The binder covers a mostly helical surface on the flagellar protein FliJ from Acuticoccus, where two helical stretches and the short segment linking them present a mixture of polar and hydrophobic side chains. It is a 94-residue miniprotein that meets this surface with three helices.

Target sequence: MKRPERLARLARAQRALADLAKAESIAANARYEDSRAQADEILSALNETSVLHGFAVSSMAETLRRNGRTTERLRRVADERAGQHAREDRTAEVLEERAAAASLQARRKAERQSIEILVSSPRRR

Starting binder sequence: MDKKLAIEIFKGLKKMVRKALKKADSDEEKKKIIRKHLKEIKKARNKLEKIAKNLKADPDPSESTKESIDLVENFILAFTMYIKYLEKLLKELN

Backbone model:
């Protein structure tokens, strides 16, 4: 397989990986945002209840902390997936650039060789 | 459903209102405190029931959503027990 064709295949494969990483990033962010919104709704309902102001129960405090840890974990996963997408996208861009450059160079070389053959061809006279 | 959290919340609510009632100077003041708690807790329970209904509408909930449902349902149960307790106290004062 010629170098331009090999690079083009690599670029397409890497773009597919970047697209998968993008989809995973979008899904992870959606899960984080859902978790955060759910926590906010629950806390808003409790915070609007004045008789509960200052109320604390050990089990309630632990459960609220557990829910916050879940949201924070999902945020960290979303950040990781976004980073992975950015890295895969950059790699795909580089390979796409290299494939395009190699394809252009191969065409220029073929054009020069065609001109040289035409100019060098013997003529009858 | 695990009821341990709801029981713990309910115990904390009872302790809170008993402390407030101990400071009241009259049965009329106690009734005022109980009615305020009833009004506010019923309102909060209604909000939590709407939240639970919305969360349960998801046919394939995530683990995070399941945790949120469990938490909200424990508060709803605890508030329901508390409302019954407060209504009993109010009846005893009349």
């Amino acid at each position: 397989m010629k170098r331009p064709e090999r690079l083009a295949r690599l670029a397409r494969a890497q773009r597919a990986l970047a697209d998968l990483a993008k989809a995973e990033s979008i899904a992870a962010n959606a899960r984080y945002e859902d978790s955060r919104a759910q926590a906010d709704e629950i806390l808003s309902a409790l915070n609007e209840t004045s008789v509960l102001h200052g109320f604390a129960v050990s089990s309630m405090a632990e459960t609220l902390r557990r829910n916050g840890r879940t949201t924070e974990r999902l945020r960290r996963v979303a950040d990781e997936r976004a980073g992975q997408h950015a890295r895969e996208d950059r790699t795909a861009e580089v390979l796409e650039e290299r494939a395009a450059a190699a394809s252009l160079q191969a065409r220029r070389k073929a054009e020069r060789q065609s001109i040289e053959i035409l100019v060098s061809s013997p003529r009858r006279r | 459903m695990d009821k341990k959290l709801a029981i713990e919340i309910f115990k904390g609510l009872k302790k809170m209102v008993r402390k407030a009632l101990k400071k009241a100077d009259s049965d009329e003041e106690k009734k005022k405190i109980i009615r305020k708690h009833l009004k506010e807790i019923k309102k909060a329970r209604n909000k939590l029931e709407k939240i639970a209904k919305n969360l349960k509408a998801d046919p394939d909930p995530s683990e995070s959503t399941k945790e949120s449902i469990d938490l909200v349902e424990n508060f709803i149960l605890a508030f329901t027990m508390y409302i019954k307790y407060l209504e009993k106290l109010l009846k005893e004062l009349n």

All structures and binding effects here are model predictions, and experiments might show otherwise.

At the outset, binder helix 1 lies against target F55 and T63. Helix 2 runs from target V51 and L52 to Q38, and helix 3 touches target S35, Q38, I42, L46, M60, T63 and T70. Each mutant is compared with the parent sequence, the best design so far. Residues belong to the binder unless assigned to the target.

A44->T, in helix 2, is predicted to leave binding about the same. Alanine rests against target T49, and the threonine hydroxyl turns that contact into a hydrogen bond, while K47 stops packing against target A45. A new bond on an exposed surface may only replace one made with water. The mutation is not kept.

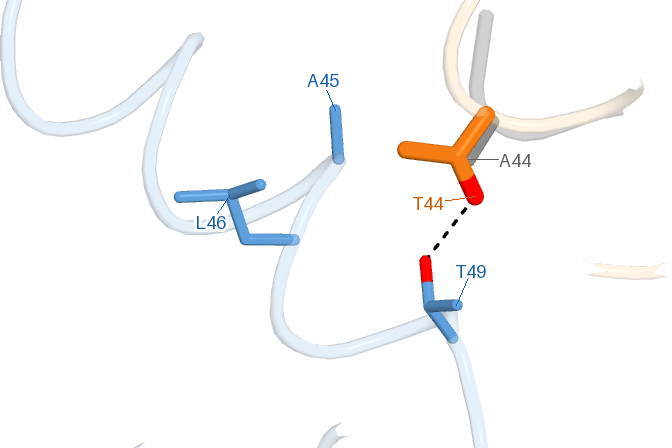
A44->T beside target A45, L46 and T49, with the old side chain gray, the new one orange and target residues blue. Here and below, any dashes link polar atoms that lie close in one sampled model; the text goes by what most predictions agree on, which may be fewer bonds.

E40->Q is expected to make little difference. Glutamine retains the hydrogen bonds from helix 2 to the target S50 side chain and the backbone of target S50 and V51, giving up only the packing against S50. The negative charge therefore seems dispensable, though the parent sequence keeps its glutamate.

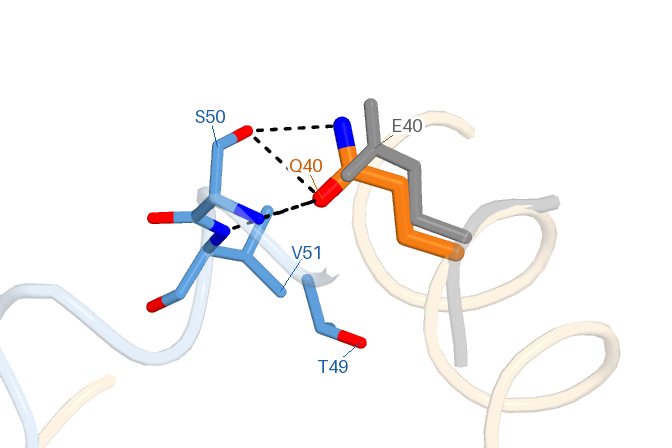
E40->Q near target T49, S50 and V51.

Together, A44->T, I51->M and N54->R are predicted to strengthen binding. Along helix 2, T44 bonds to target T49 and touches A45. The longer, flexible M51 adds target Q38 to isoleucine's contacts with E41 and I42. R54 forms a salt bridge with target E41, where asparagine had no lasting partner. Since T44 alone changed little, the benefit probably involves one or both of the other mutations. This mutant becomes the parent sequence.

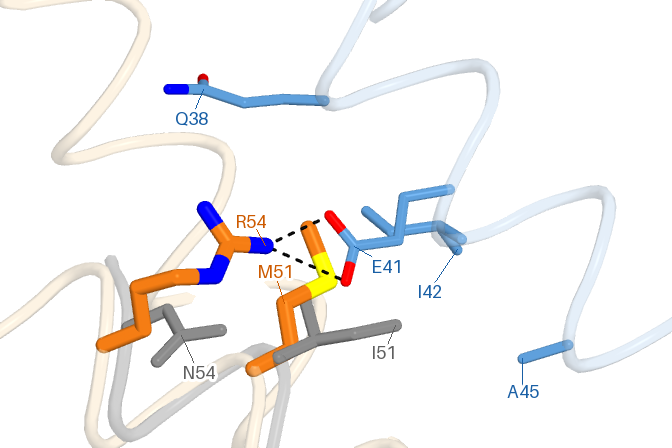
I51->M and N54->R with target Q38, E41, I42 and A45.

With L5->P, predicted binding is essentially unchanged. Leucine lies against target S59 and T63, whereas proline only grazes T63. New packing of E67 against target T70 and F75 against target L64 may compensate, and proline is often tolerated near the start of a helix. Leucine stays.

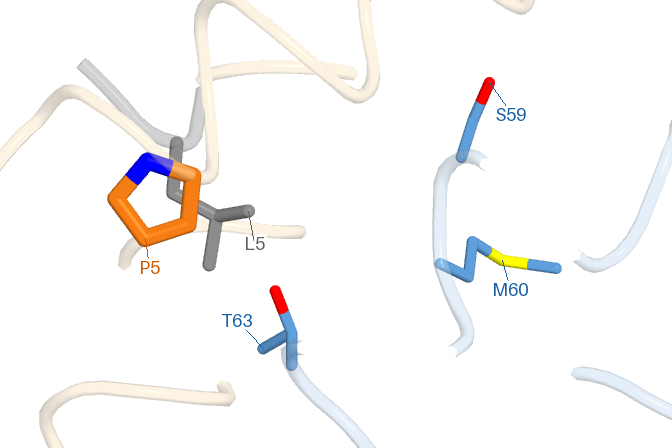
L5->P facing target S59, M60 and T63.

The combination of L5->Q, E8->R and S64->F is expected to hurt. In helix 1, Q5 hydrogen-bonds to target T63, but R8 largely loses glutamate's contact with target S59. In helix 3, F64 spreads across target S35, Q38, N67, T70 and L74, while S68 stops packing against target Q38. A large ring may suit this mostly polar patch poorly, although its effect cannot be separated from the others.

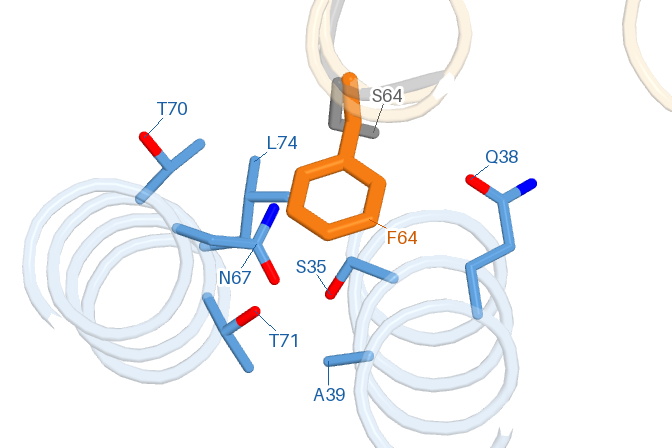
S64->F among target S35, Q38, N67, T70 and L74.

A mutant carrying E8->Q, K36->R and F75->R is predicted to weaken binding. Q8 leaves target S59, and R36 touches target V51 as lysine did. On helix 3, R75 trades the ring's packing against target L46 and M60 for a hydrogen bond to T63. Placing a charge by this hydrophobic patch is a plausible cost, and L5 and L71 lose contacts too.

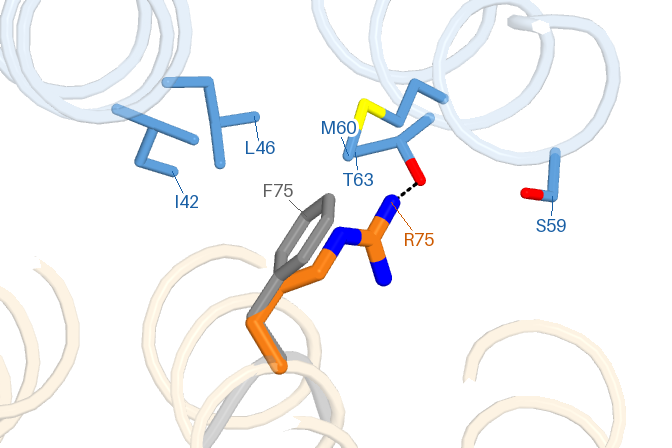
F75->R near target L46, M60 and T63.

T44->A, M51->I and V72->A are jointly predicted to impair binding. The two reversions remove the hydrogen bond to target T49 and the methionine contact with target Q38. On helix 3, A72 hardly reaches target I42, which valine covered, and E40 also loses its bond to the target V51 backbone. Thinner packing around target Q38 and I42 may contribute.

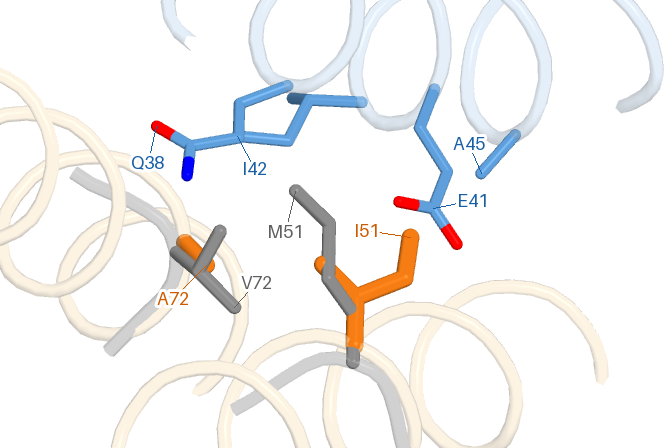
M51->I and V72->A around target Q38, E41 and I42.

Pairing R54->N with E67->D is expected to hurt. Both side chains become shorter: N54 gives up the salt bridge with target E41, and D67 falls short of the hydrogen bond to target T70. M51 also leaves target Q38. Reach seems to matter, but the pair does not reveal at which position.

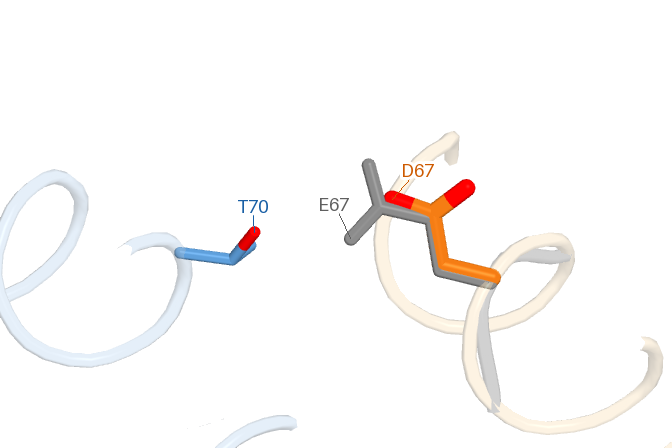
E67->D opposite target T70.

S68->N, in helix 3, is predicted to improve binding. Serine hydrogen-bonds to target Q38; asparagine keeps that bond, adds one to target N67 and touches I42. Its amide can both donate and accept hydrogen bonds, which plausibly lets it link the two target helices. S64 also regains a bond to target S35, although E67 loses its bond to target T70. N68 enters the parent sequence.

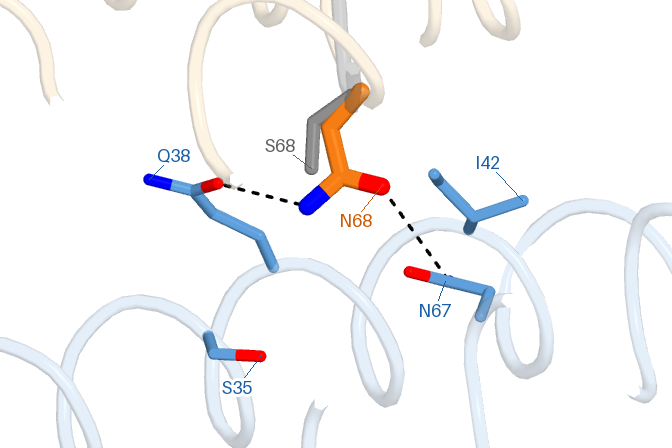
S68->N among target S35, Q38, I42 and N67.

For S64->A, the prediction is weaker binding. Removing the hydroxyl abolishes the hydrogen bond to target S35 and leaves only glancing contacts, and L5 also loses touch with target M60. A small polar side chain appears to suit this site.

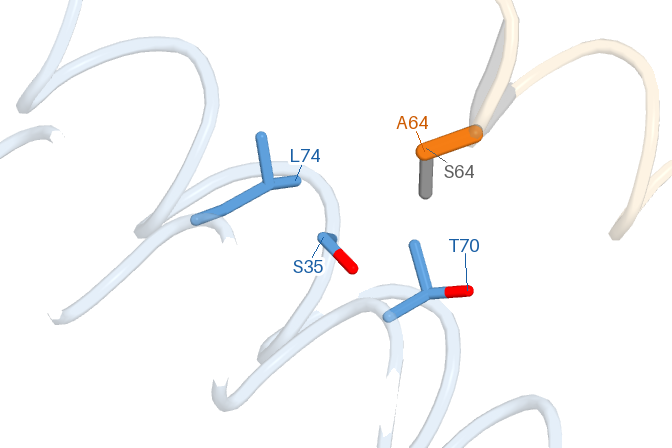
S64->A near target S35, T70 and L74.

On its own, V72->A is expected to hurt. Alanine withdraws from target I42, N68 loses its contact with the same residue, and L71 leaves target T63. In this parent sequence, valine seems to support the surrounding packing of helix 3.

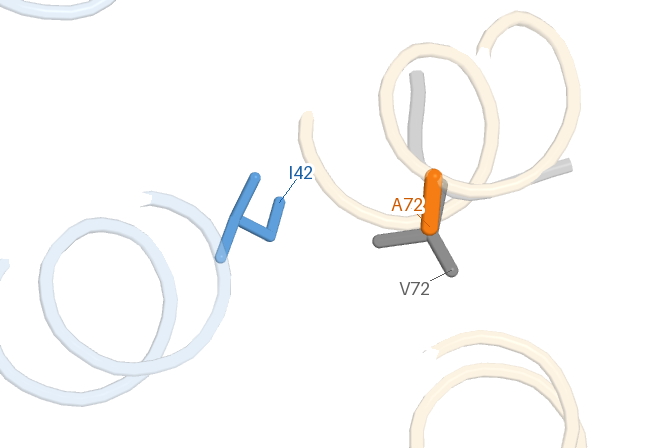
V72->A facing target I42.

N68->R is predicted to impair binding. Arginine retains the hydrogen bonds to target Q38 and N67 and adds others to S35 and T71, but no longer packs against I42. Meanwhile, helix 1 loses contacts with target F55, S59 and M60. Accommodating the long side chain may disturb the fit elsewhere, so a richer local network need not make a better interface.

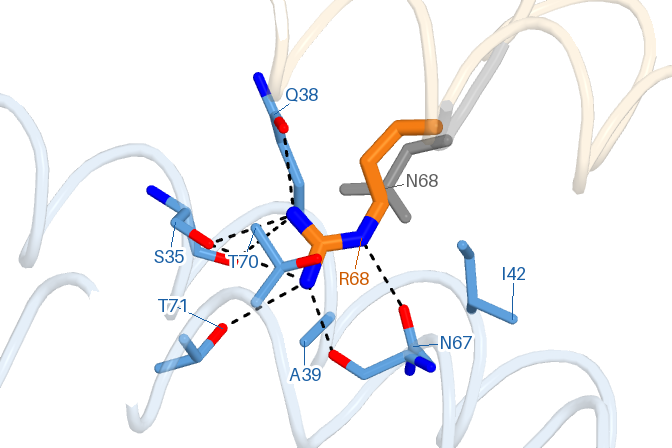
N68->R among target S35, Q38, N67, T70 and T71.

Combining E8->P, K36->R and I41->D is predicted to weaken binding greatly. P8 loses the hydrogen bond to target S59, R36 moves from target V51 to L52, and D41 abandons isoleucine's packing against both V51 and L52. The whole binder shifts, and I9 leaves target F55. Likely causes are a carboxylate at a hydrophobic site in helix 2 and a proline well inside helix 1.

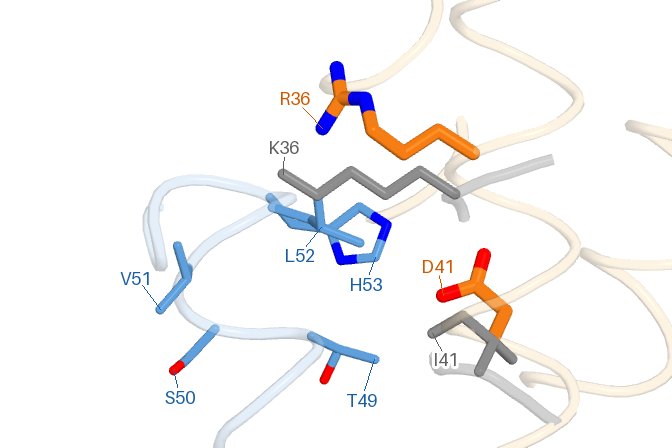
I41->D and K36->R by target V51, L52 and H53.

I9->L, L55->N and F75->L together are expected to hurt badly. L9 turns from target F55 toward V57 and M60, while N55, on helix 2, scarcely meets target Q38. L75 lacks the ring's close contact with target L46 and M60. Two of these mutations preserve hydrophobicity, which suggests that shape may matter as well.

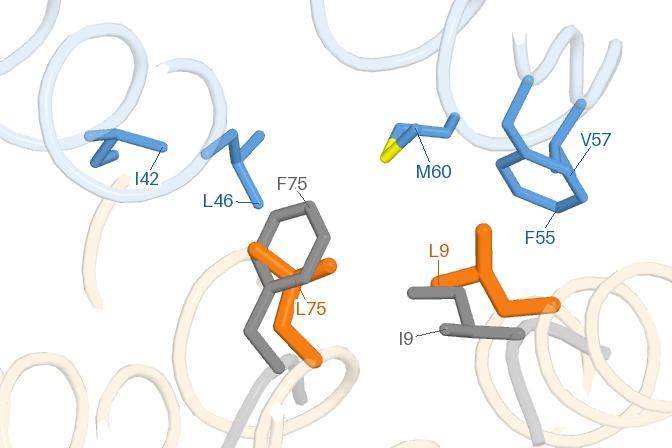
I9->L and F75->L with target L46, F55, V57 and M60.

The mutant with E8->K, L48->Y and R54->W is predicted to impair binding severely. K8 loses the hydrogen bond to target S59, and W54 cannot make the salt bridge with target E41. Where leucine only brushed target A45, Y48 packs against I42, A45 and L46 and bonds to the I42 backbone. Its bulk may displace other contacts, since I9 leaves target F55 and M51 leaves target Q38.

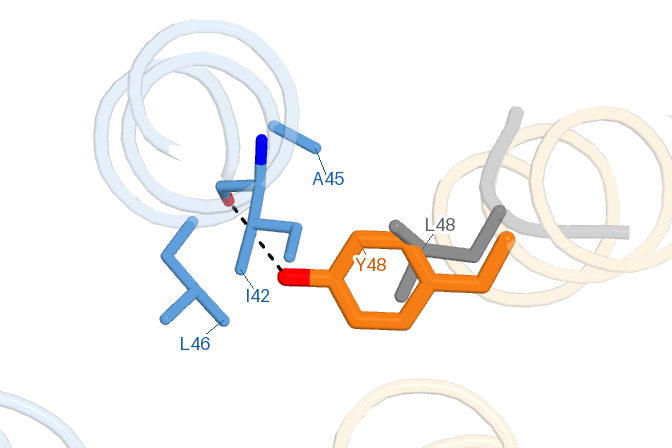
L48->Y against target I42, A45 and L46.

A large loss of binding is predicted for L13->M, T44->R and L55->F in combination. M13 moves from target F55 to L52. R44 adds a salt bridge with target E48 and bonds to the nearby backbone. F55 of the binder extends across target Q38 and I42, while M51 loses target Q38. Crowding along helix 2 or the lost grip on target F55 could outweigh the new polar contacts.

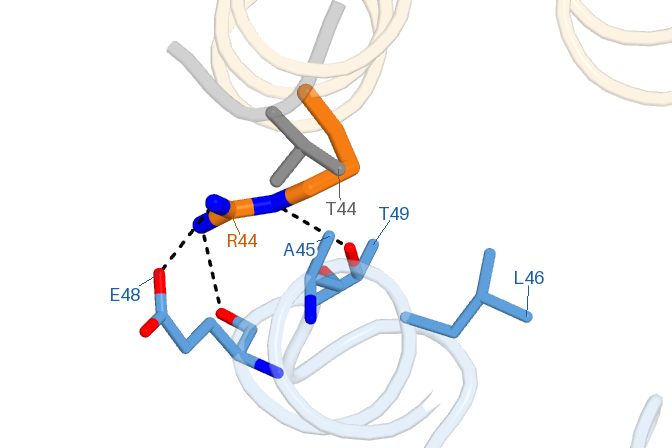
T44->R beside target A45, E48 and T49.

Reverting T44->A alone is expected to have no appreciable effect. Alanine replaces the hydrogen bond to target T49 with simple packing, and L48 takes over the contact with target A45. Either small residue seems to serve, and the parent sequence retains threonine.

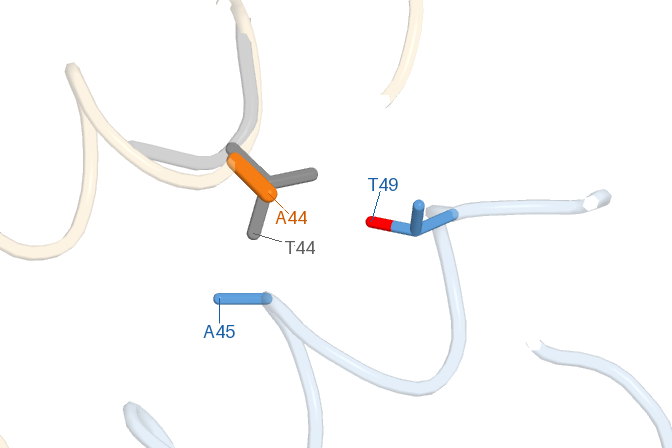
T44->A next to target A45 and T49.

E40->D with F79->L is predicted to weaken binding. Aspartate, one carbon shorter, touches target T49 and V51 but makes none of glutamate's hydrogen bonds to S50 and V51. On helix 3, L79 no longer reaches target L46. Either loss could account for the result, and helix 1 also loosens from target S59 and M60.

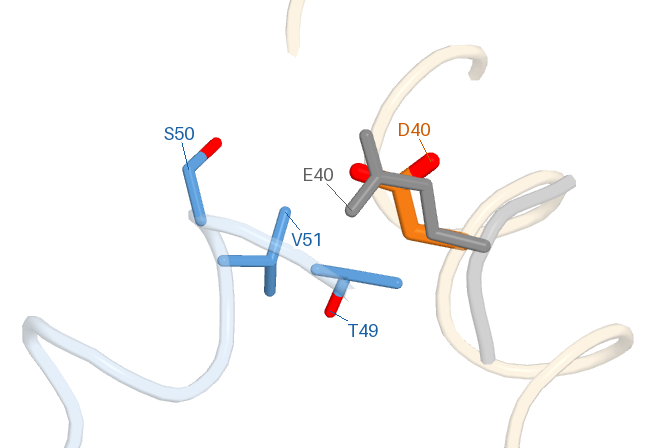
E40->D near target T49, S50 and V51.

L55->A together with V72->A is expected to help. The alanines pull back from target Q38 and I42 respectively, while L48 gains contact with target I42 and K47 with target A45. Because V72->A alone is unfavorable in this same parent sequence, the gain appears to depend on L55->A, alone or through the pairing. Less bulk may let helix 2 settle closer, though the contacts do not fully explain the result, and D58 now approaches the like charge of target D34. Both mutations are kept.

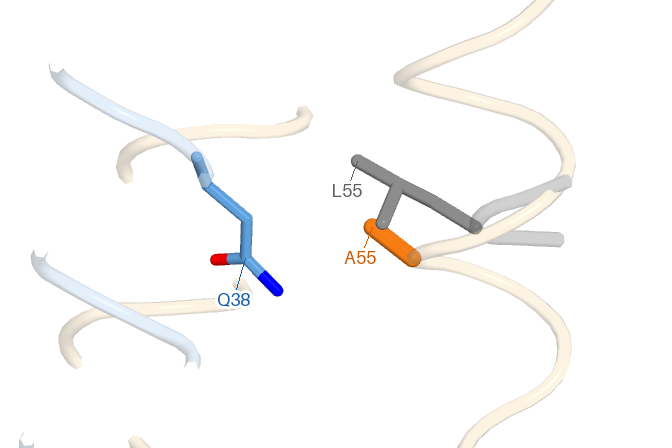
L55->A beside target Q38.

This mutant is the best design overall and is predicted to bind far better than the start, with a confidently modelled interface. It carries A44->T, I51->M, N54->R, L55->A, S68->N and V72->A.

Final binder sequence: MDKKLAIEIFKGLKKMVRKALKKADSDEEKKKIIRKHLKEIKKTRNKLEKMAKRAKADPDPSESTKENIDLAENFILAFTMYIKYLEKLLKELN

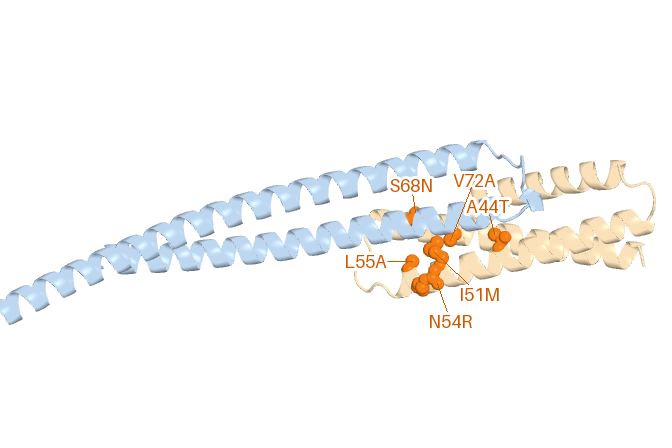
The final complex, with the target pale blue, the binder pale orange and side chains that differ from the start as orange spheres.

The predictions favor a binder that preserves its hydrophobic packing: I9 and L13 on target F55, I41 on target V51 and L52, F75 on target L46 and M60, and F79 on target L46. This evidence comes from combined mutations, so the individual contributions remain uncertain. Around that packing, they favor polar groups of suitable reach: glutamate or glutamine at 40 for target S50 and V51, serine at 64 for target S35, and asparagine at 68 for target Q38. Methionine at 51 and arginine at 54 are favored as a pair near target E41. Position 44 accepts alanine or threonine, and alanine at 72 is favored only alongside alanine at 55.

The predictions argue against arginine at 68 and, less directly, against charges at 41 or 75, a shorter side chain at 40, proline at 8, and large rings at 48, 54, 55 or 64. Extra contacts at one site are a poor guide when they come at the expense of the fit elsewhere.